User: A phenylalanine on a strand of small ribosomal subunit protein uS5 from Bacteroides fragilis marks the site for this 74-residue minibinder.

The target is: MAGVNNRVKITNDIELKDRLVAINRVTKVTKGGRTFSFSAIVVVGNEEGIIGWGLGKAGEVTAAIAKGVESAKKNLTRVPVLKGTVPHEQSAKFGGAEVFIKPASHGTGVVAGGAMRAVLESVGVTDVLAKSKGSSNPHNLVKATIMALGEMRDARMIAQNRGISVEKVFRG

The starting binder is: PKYYFDLQDKENWDIILDHNRRFNRLEAALNELFARANASSSRGERPRLKRQLEEVEEAADRLFEDFQRKLFGL

This is the structural model for those sequences.
Amino acid sequence: MAGVNNRVKITNDIELKDRLVAINRVTKVTKGGRTFSFSAIVVVGNEEGIIGWGLGKAGEVTAAIAKGVESAKKNLTRVPVLKGTVPHEQSAKFGGAEVFIKPASHGTGVVAGGAMRAVLESVGVTDVLAKSKGSSNPHNLVKATIMALGEMRDARMIAQNRGISVEKVFRG
Amino acid sequence: PKYYFDLQDKENWDIILDHNRRFNRLEAALNELFARANASSSRGERPRLKRQLEEVEEAADRLFEDFQRKLFGL
């Protein structure tokens, strides 16, 4: 719900960093022998609250990555990052993965495993506590983490939606 | 271990491109060996070709494992 209102269209001004989170090889047996296929999970972000992810599949690693990057850039959202952390606790589930994200004070660092850390650092979070349970599949973890971030609300988002100052949101 | 691999770094791209080149050579060799094995009726050639196929497949597995280590530091 909140994620739909946070969608971002890419412009020439957005400086995105592309990050490979996982690469897998799949071997398929055919009548003529074997074929190889690769899948790449890519996260893109501007380290200032914009995040996207993509999955690319191809017969070569380079092509799989390129498809993943292009897919991620078509899937951008803005999520709340405040002073290097998140505004409040949030959890989300995708597939078999459940993620839990909690704000942390300056100096804590990003306390997160694997694919969650890739997403959190790509949005510009520097201090956060994050856990997962269930699936350790990077695809599910990336999606669940982005879902959790997209469900978060902060005073700046409320103020922007209503054209009022952040100070007024806090007062009432 | 590394949690992700920065694709903006040229040195990181050299790792990916090197893997792609090595993989393409192994895949070409594999496909040629499959073609020879499927066409062969020679009694001595088929077992030899089968061993060569297994060797190339093992090399492809080692190449991918090494690639994963270079990407993520495992």
């Amino acid at each position: 719900m909140a994620g739909v209102n946070n969608r971002v269209k890419i412009t020439n001004d957005i400086e995105l960093k592309d990050r490979l989170v996982a690469i897998n090889r799949v071997t398929k047996v055919t009548k003529g022998g074997r074929t190889f296929s690769f899948s790449a999970i890519v996260v893109v972000g501007n380290e200032e609250g914009i995040i996207g992810w993509g999955l690319g599949k191809a017969g070569e690693v380079t092509a799989a990555i390129a498809k993943g990057v292009e897919s991620a850039k078509k899937n951008l959202t803005r999520v709340p990052v405040l002073k290097g952390t998140v505004p409040h606790e949030q959890s989300a589930k995708f597939g078999g993965a459940e993620v839990f994200i909690k704000p942390a004070s300056h100096g804590t660092g990003v306390v997160a495993g694997g694919a969650m850390r890739a997403v959190l650092e790509s949005v510009g979070v520097t201090d956060v506590l994050a856990k997962s349970k269930g699936s350790s599949n990077p695809h599910n973890l990336v999606k669940a983490t982005i879902m959790a971030l997209g469900e978060m609300r902060d005073a700046r988002m409320i103020a922007q939606n209503r054209g009022i100052s952040v100070e007024k949101v806090f007062r009432g | 271990p590394k949690y992700y691999f920065d694709l903006q770094d040229k040195e990181n791209w050299d790792i990916i491109l090197d893997h792609n080149r090595r993989f393409n050579r192994l895949e070409a060799a594999l496909n040629e060996l499959f073609a020879r094995a499927n066409a062969s009726s020679s009694r001595g050639e088929r077992p030899r070709l089968k061993r060569q196929l297994e060797e190339v497949e093992e090399a492809a597995d080692r190449l991918f494992e090494d690639f994963q280590r270079k990407l993520f530091g495992l």

How do they meet?

Reply: That phenylalanine, target F36, meets both binder helices, while the binder's N-terminal loop pairs with the target strand at D18 and L20. All structures and outcomes here come from computation, with nothing measured experimentally. Each variant is compared with the parent, the best design so far.

User: Tell me whether L7Y/F64E affects binding.

Reply: It seems to: predicted binding weakens greatly. In the parent, binder L7 rests against target L20 and I65, and binder F64 against target I23 and F38. The variant cannot be placed reliably, so crowding by tyrosine and the cost of burying glutamate are only possible explanations.

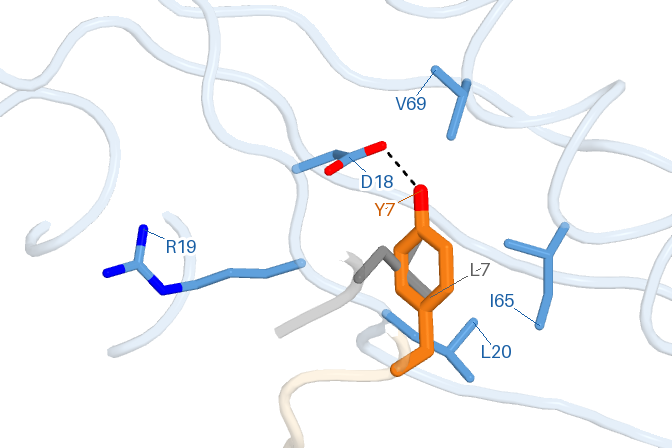
L7Y near target D18, L20 and I65, with the old side chain gray, the new one orange and target residues blue. Only one of the repeated predictions is pictured each time, with dashes for its possible hydrogen bonds; a bond that most other predictions lack is treated as absent in the text.

User: True or false: D6Y/Q68F changes binding very little.

Reply: False; predicted binding deteriorates sharply. Binder D6 only grazes target D18, whereas tyrosine reaches target K17 and R19. However, phenylalanine cannot make binder Q68's hydrogen bond to the target I23 backbone, and scarcely contacts that residue. Either edit could be responsible.

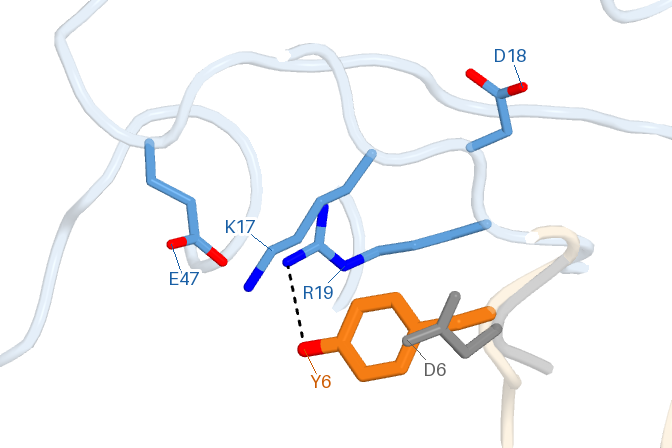
D6Y beside target K17, D18 and R19.

User: Is Y4S/Q68K expected to increase affinity?

Reply: No; a large decrease is expected. Serine gives up binder Y4's contacts with target R19, A118 and E121, and lysine touches target I23 without glutamine's hydrogen bond. Binder F5 also loses its backbone pairing with target L20, suggesting that the loop slips in this combination.

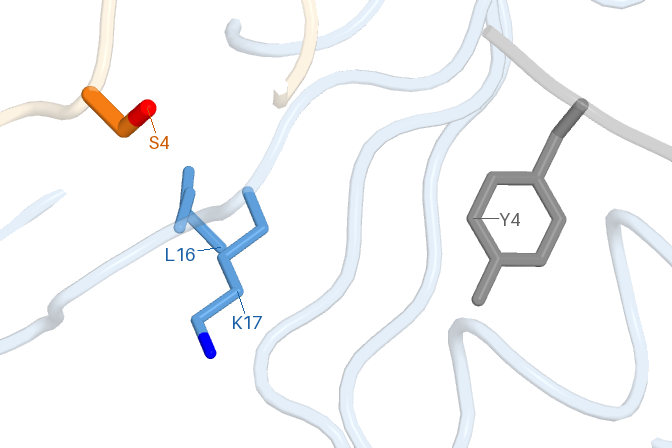
Y4S near target L16 and K17, with the old binder overlaid on the new pose.

User: Suppose someone swaps in H19I/N20Y. Is that an upgrade?

Reply: No, a predicted downgrade. Binder position 19 shifts from target F38 to V61. Tyrosine at 20 still lies against target E60 and T62, but lacks asparagine's hydrogen bonds to E60 and the V61 backbone. A small polar group may better suit the start of this target helix.

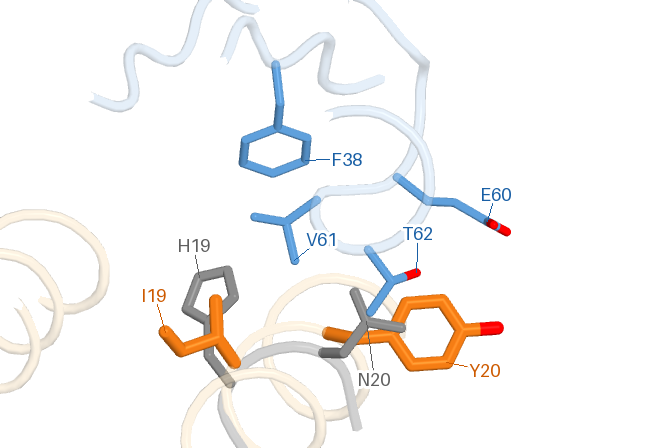
H19I/N20Y among target F38, E60, V61 and T62.

User: Is I16S/F67K a neutral change?

Reply: No, it is predicted to be very detrimental. In the parent, binder I16 and F67 cover target I65 and V61 respectively. Polar replacements plausibly suit that hydrophobic surface poorly, though there is no dependable model of the variant's contacts.

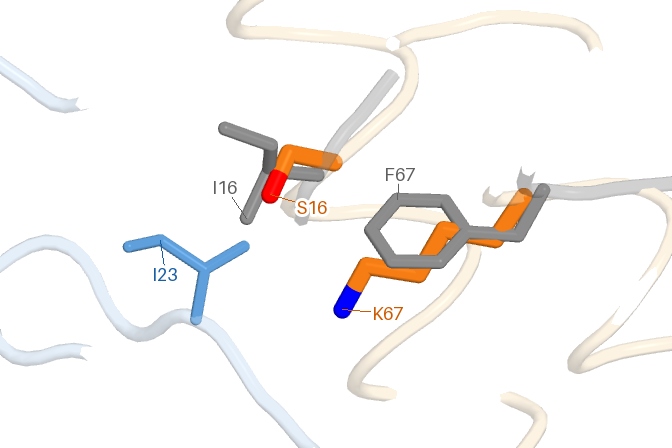
I16S/F67K with target I23, the old binder overlaid on the new pose.

User: Compared with the parent, does Y4S/F64M have improved binding?

Reply: Yes, predicted binding improves, and this becomes the parent. Binder S4 hydrogen-bonds to target R19, giving up A118 and E121. Methionine keeps phenylalanine's contacts with target N24, R25 and F38, and its flexible, nonpolar chain may fit more easily. Since Y4S also appears in a much poorer variant, F64M is the likelier contributor, but it is not isolated.

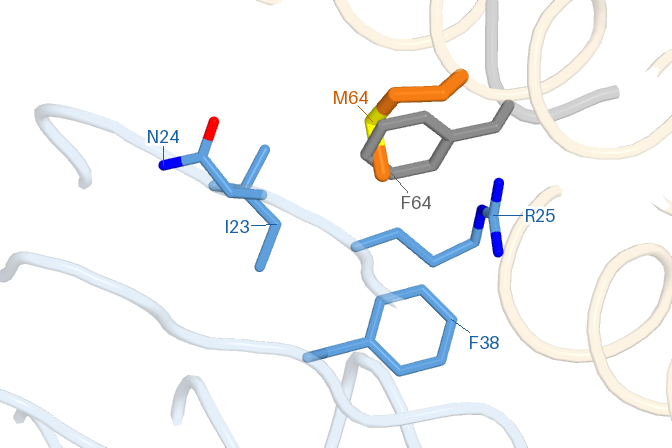
F64M against target I23, N24, R25 and F38.

User: Tell me whether Y3P/F34E affects binding.

Reply: It doesn't appear to in the predictions. Proline loses binder Y3's contacts with target G114 and R117. Glutamate stays against target G33 and R34 and adds a salt bridge to the arginine, so gain and loss may cancel.

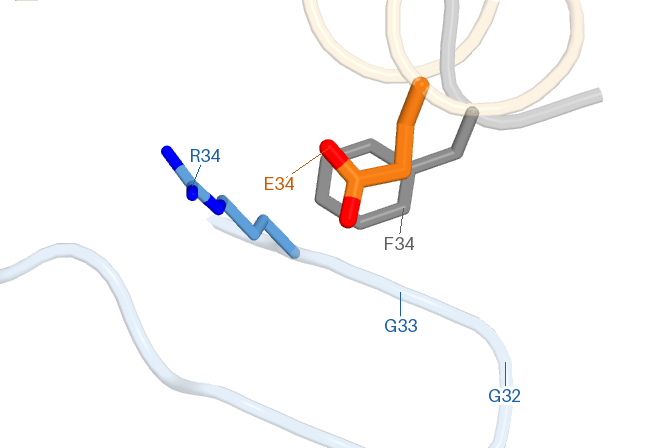
F34E beside target G32, G33 and R34.

User: True or false: L30M/Q68K changes binding very little.

Reply: True, as modelled. Methionine extends binder position 30's reach from target R34 and F36 to T27 and T35 as well. Lysine trades the hydrogen bond with the target I23 backbone for one with target N24, so that backbone bond seems dispensable here.

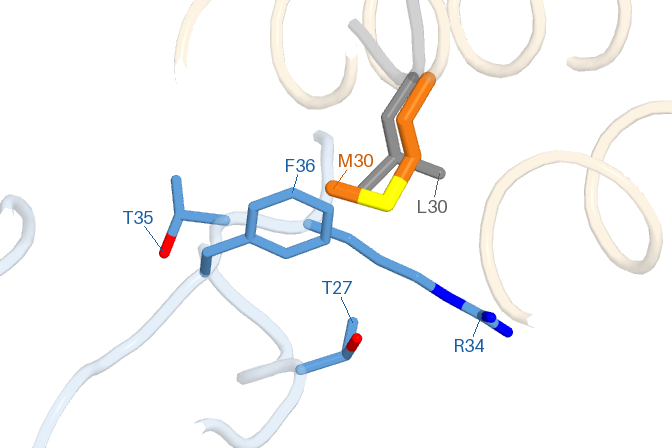
L30M near target T27, R34, T35 and F36.

User: Is Y3Q/N24Q expected to increase affinity?

Reply: No; no change is expected. Binder Q3 keeps tyrosine's contacts with target G114 and R117 and adds a hydrogen bond to the G114 backbone. Binder Q24, a longer amide, hydrogen-bonds to target E60 just as asparagine does.

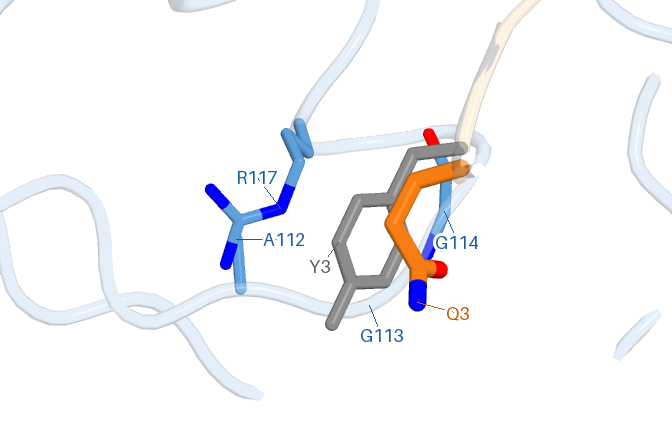
Y3Q beside target G114 and R117.

User: Would swapping in S4Y/E27Q be an upgrade?

Reply: Yes, a predicted upgrade, and both edits join the parent. The restored tyrosine spans target R19, A118 and E121, hydrogen-bonding to E121. Binder Q27 keeps glutamate's hydrogen bond to the target F36 backbone and adds one to the target R34 backbone. An amide can donate as well as accept, which probably suits this stretch of backbone, though either edit may supply the gain.

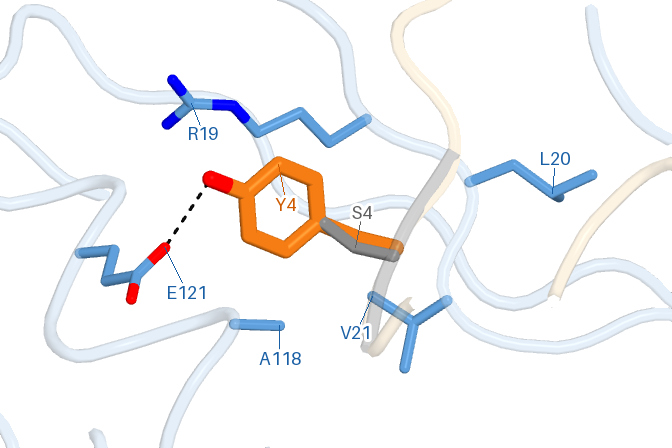
S4Y among target R19, A118 and E121.

User: Is L7V/Q8K neutral as far as binding goes?

Reply: Yes, it is predicted to be neutral. Valine keeps the backbone pairing with target D18 but no longer reaches target L20 or I65. Lysine replaces glutamine's hydrogen bonds to D18 with a salt bridge, which may compensate, although it also approaches the like-charged target K73.

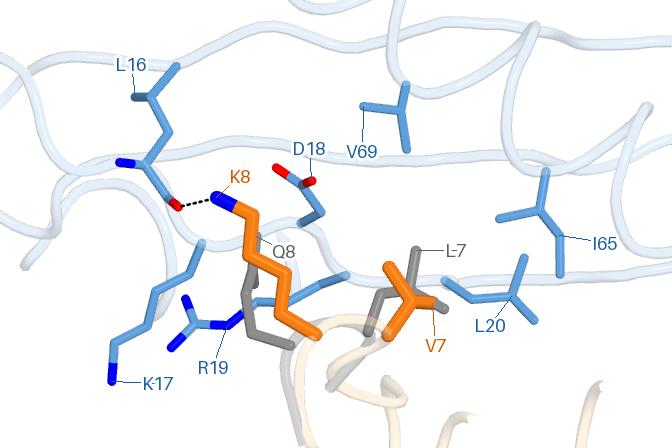
L7V/Q8K near target D18, L20 and I65.

User: Does the L26V/F34N version bind better than the parent?

Reply: No, computed binding declines. Valine still touches target F36, while asparagine exchanges phenylalanine's packing against target R34 for a hydrogen bond to its backbone. Binder N20 also loses its hydrogen bonds to the target V61 and T62 backbone, so the smaller side chains may let the first helix sit differently.

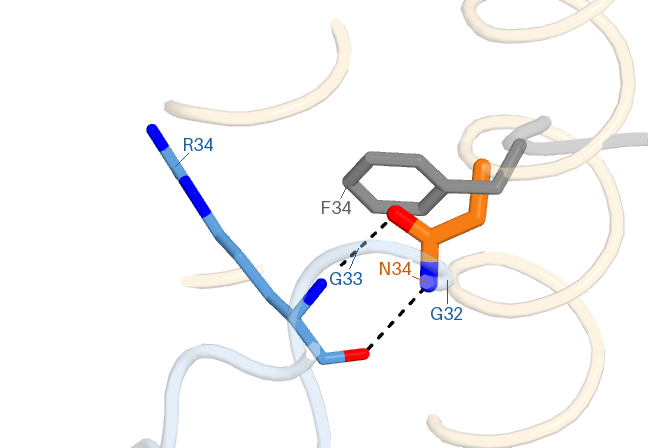
F34N beside target G32, G33 and R34.

User: Tell me whether Y4F/I16V affects binding.

Reply: It isn't predicted to. Without the hydroxyl, binder F4 loses the hydrogen bond to target E121, but its ring still lies against target R19, A118 and E121. Valine, like isoleucine, covers target I65. Preserving that packing seems sufficient.

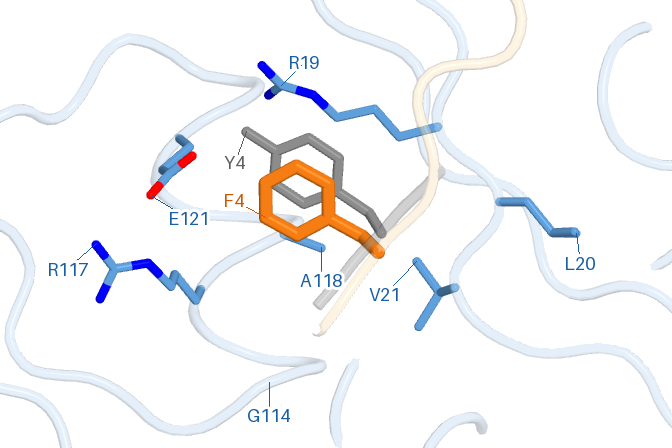
Y4F among target R19, R117, A118 and E121.

User: True or false: F5V/P47R changes binding very little.

Reply: False; predicted binding improves, and the parent takes both edits. The contacts don't explain it: binder position 5 pairs with target L20 through its backbone either way, and neither residue at 47 touches the target consistently. Valine favors extended conformations, and replacing proline might steady the second helix, but both ideas are conjecture.

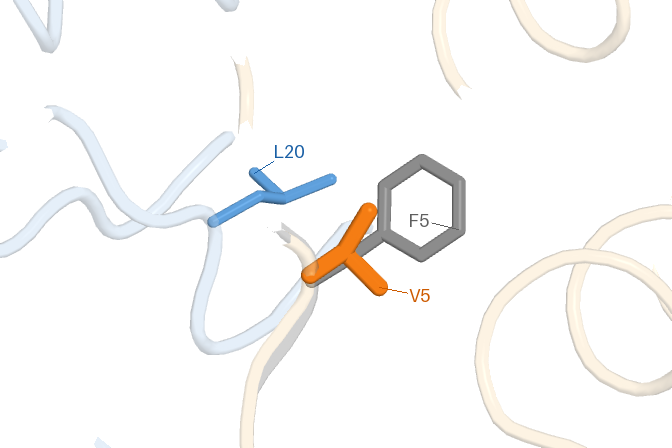
F5V beside target L20.

User: Is L30M/L53I expected to increase affinity?

Reply: No; it is expected to stay about level. Methionine keeps leucine's contact with target F36, and both new side chains reach target R34, while binder F23 loses touch with F36. Extra contact at R34 apparently brings no net benefit here.

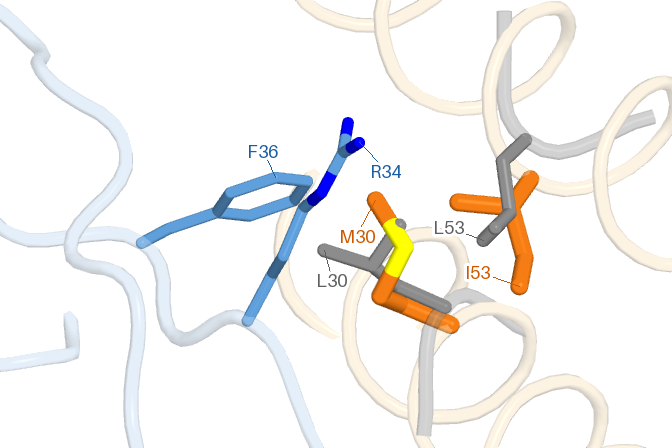
L30M/L53I near target R34 and F36.

User: Which design comes out best overall?

Reply: The one carrying F5V/E27Q/P47R/F64M, predicted to bind far better than the start. Its sequence is: PKYYVDLQDKENWDIILDHNRRFNRLQAALNELFARANASSSRGERRRLKRQLEEVEEAADRLMEDFQRKLFGL

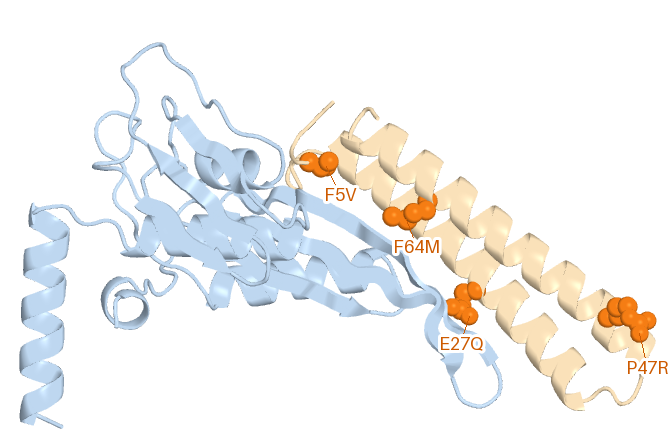
The whole final complex, target pale blue and binder pale orange, with side chains that differ from the start as orange spheres.

User: What does this target want from a binder?

Reply: The predictions favor a loop that pairs with the target strand, backed by two helices covering hydrophobic patches. Because the edits come in pairs, preferences at single positions are inferences.

In the loop, binder positions 5 and 7 make backbone hydrogen bonds to target L20 and D18, with valine suiting 5 and leucine or valine serving at 7. An aromatic ring at 4 spans target R19, A118 and E121, while position 3 is permissive.

On the helices, the favored side chains are nonpolar at binder 13 and 16 for target I65, at 23, 26 and 30 for target F36, and at 64 and 67 around target I23, with methionine preferred at 64. Amides at binder 20 and 27 satisfy target backbone groups, and acids at 57 and 61 pair with target R25.

The predictions disfavor combinations that put polar or charged groups at binder 16, 64 or 67, place aromatic rings at 7, 20 or 68, shrink 26 and 34 together, or pull the loop off the target strand.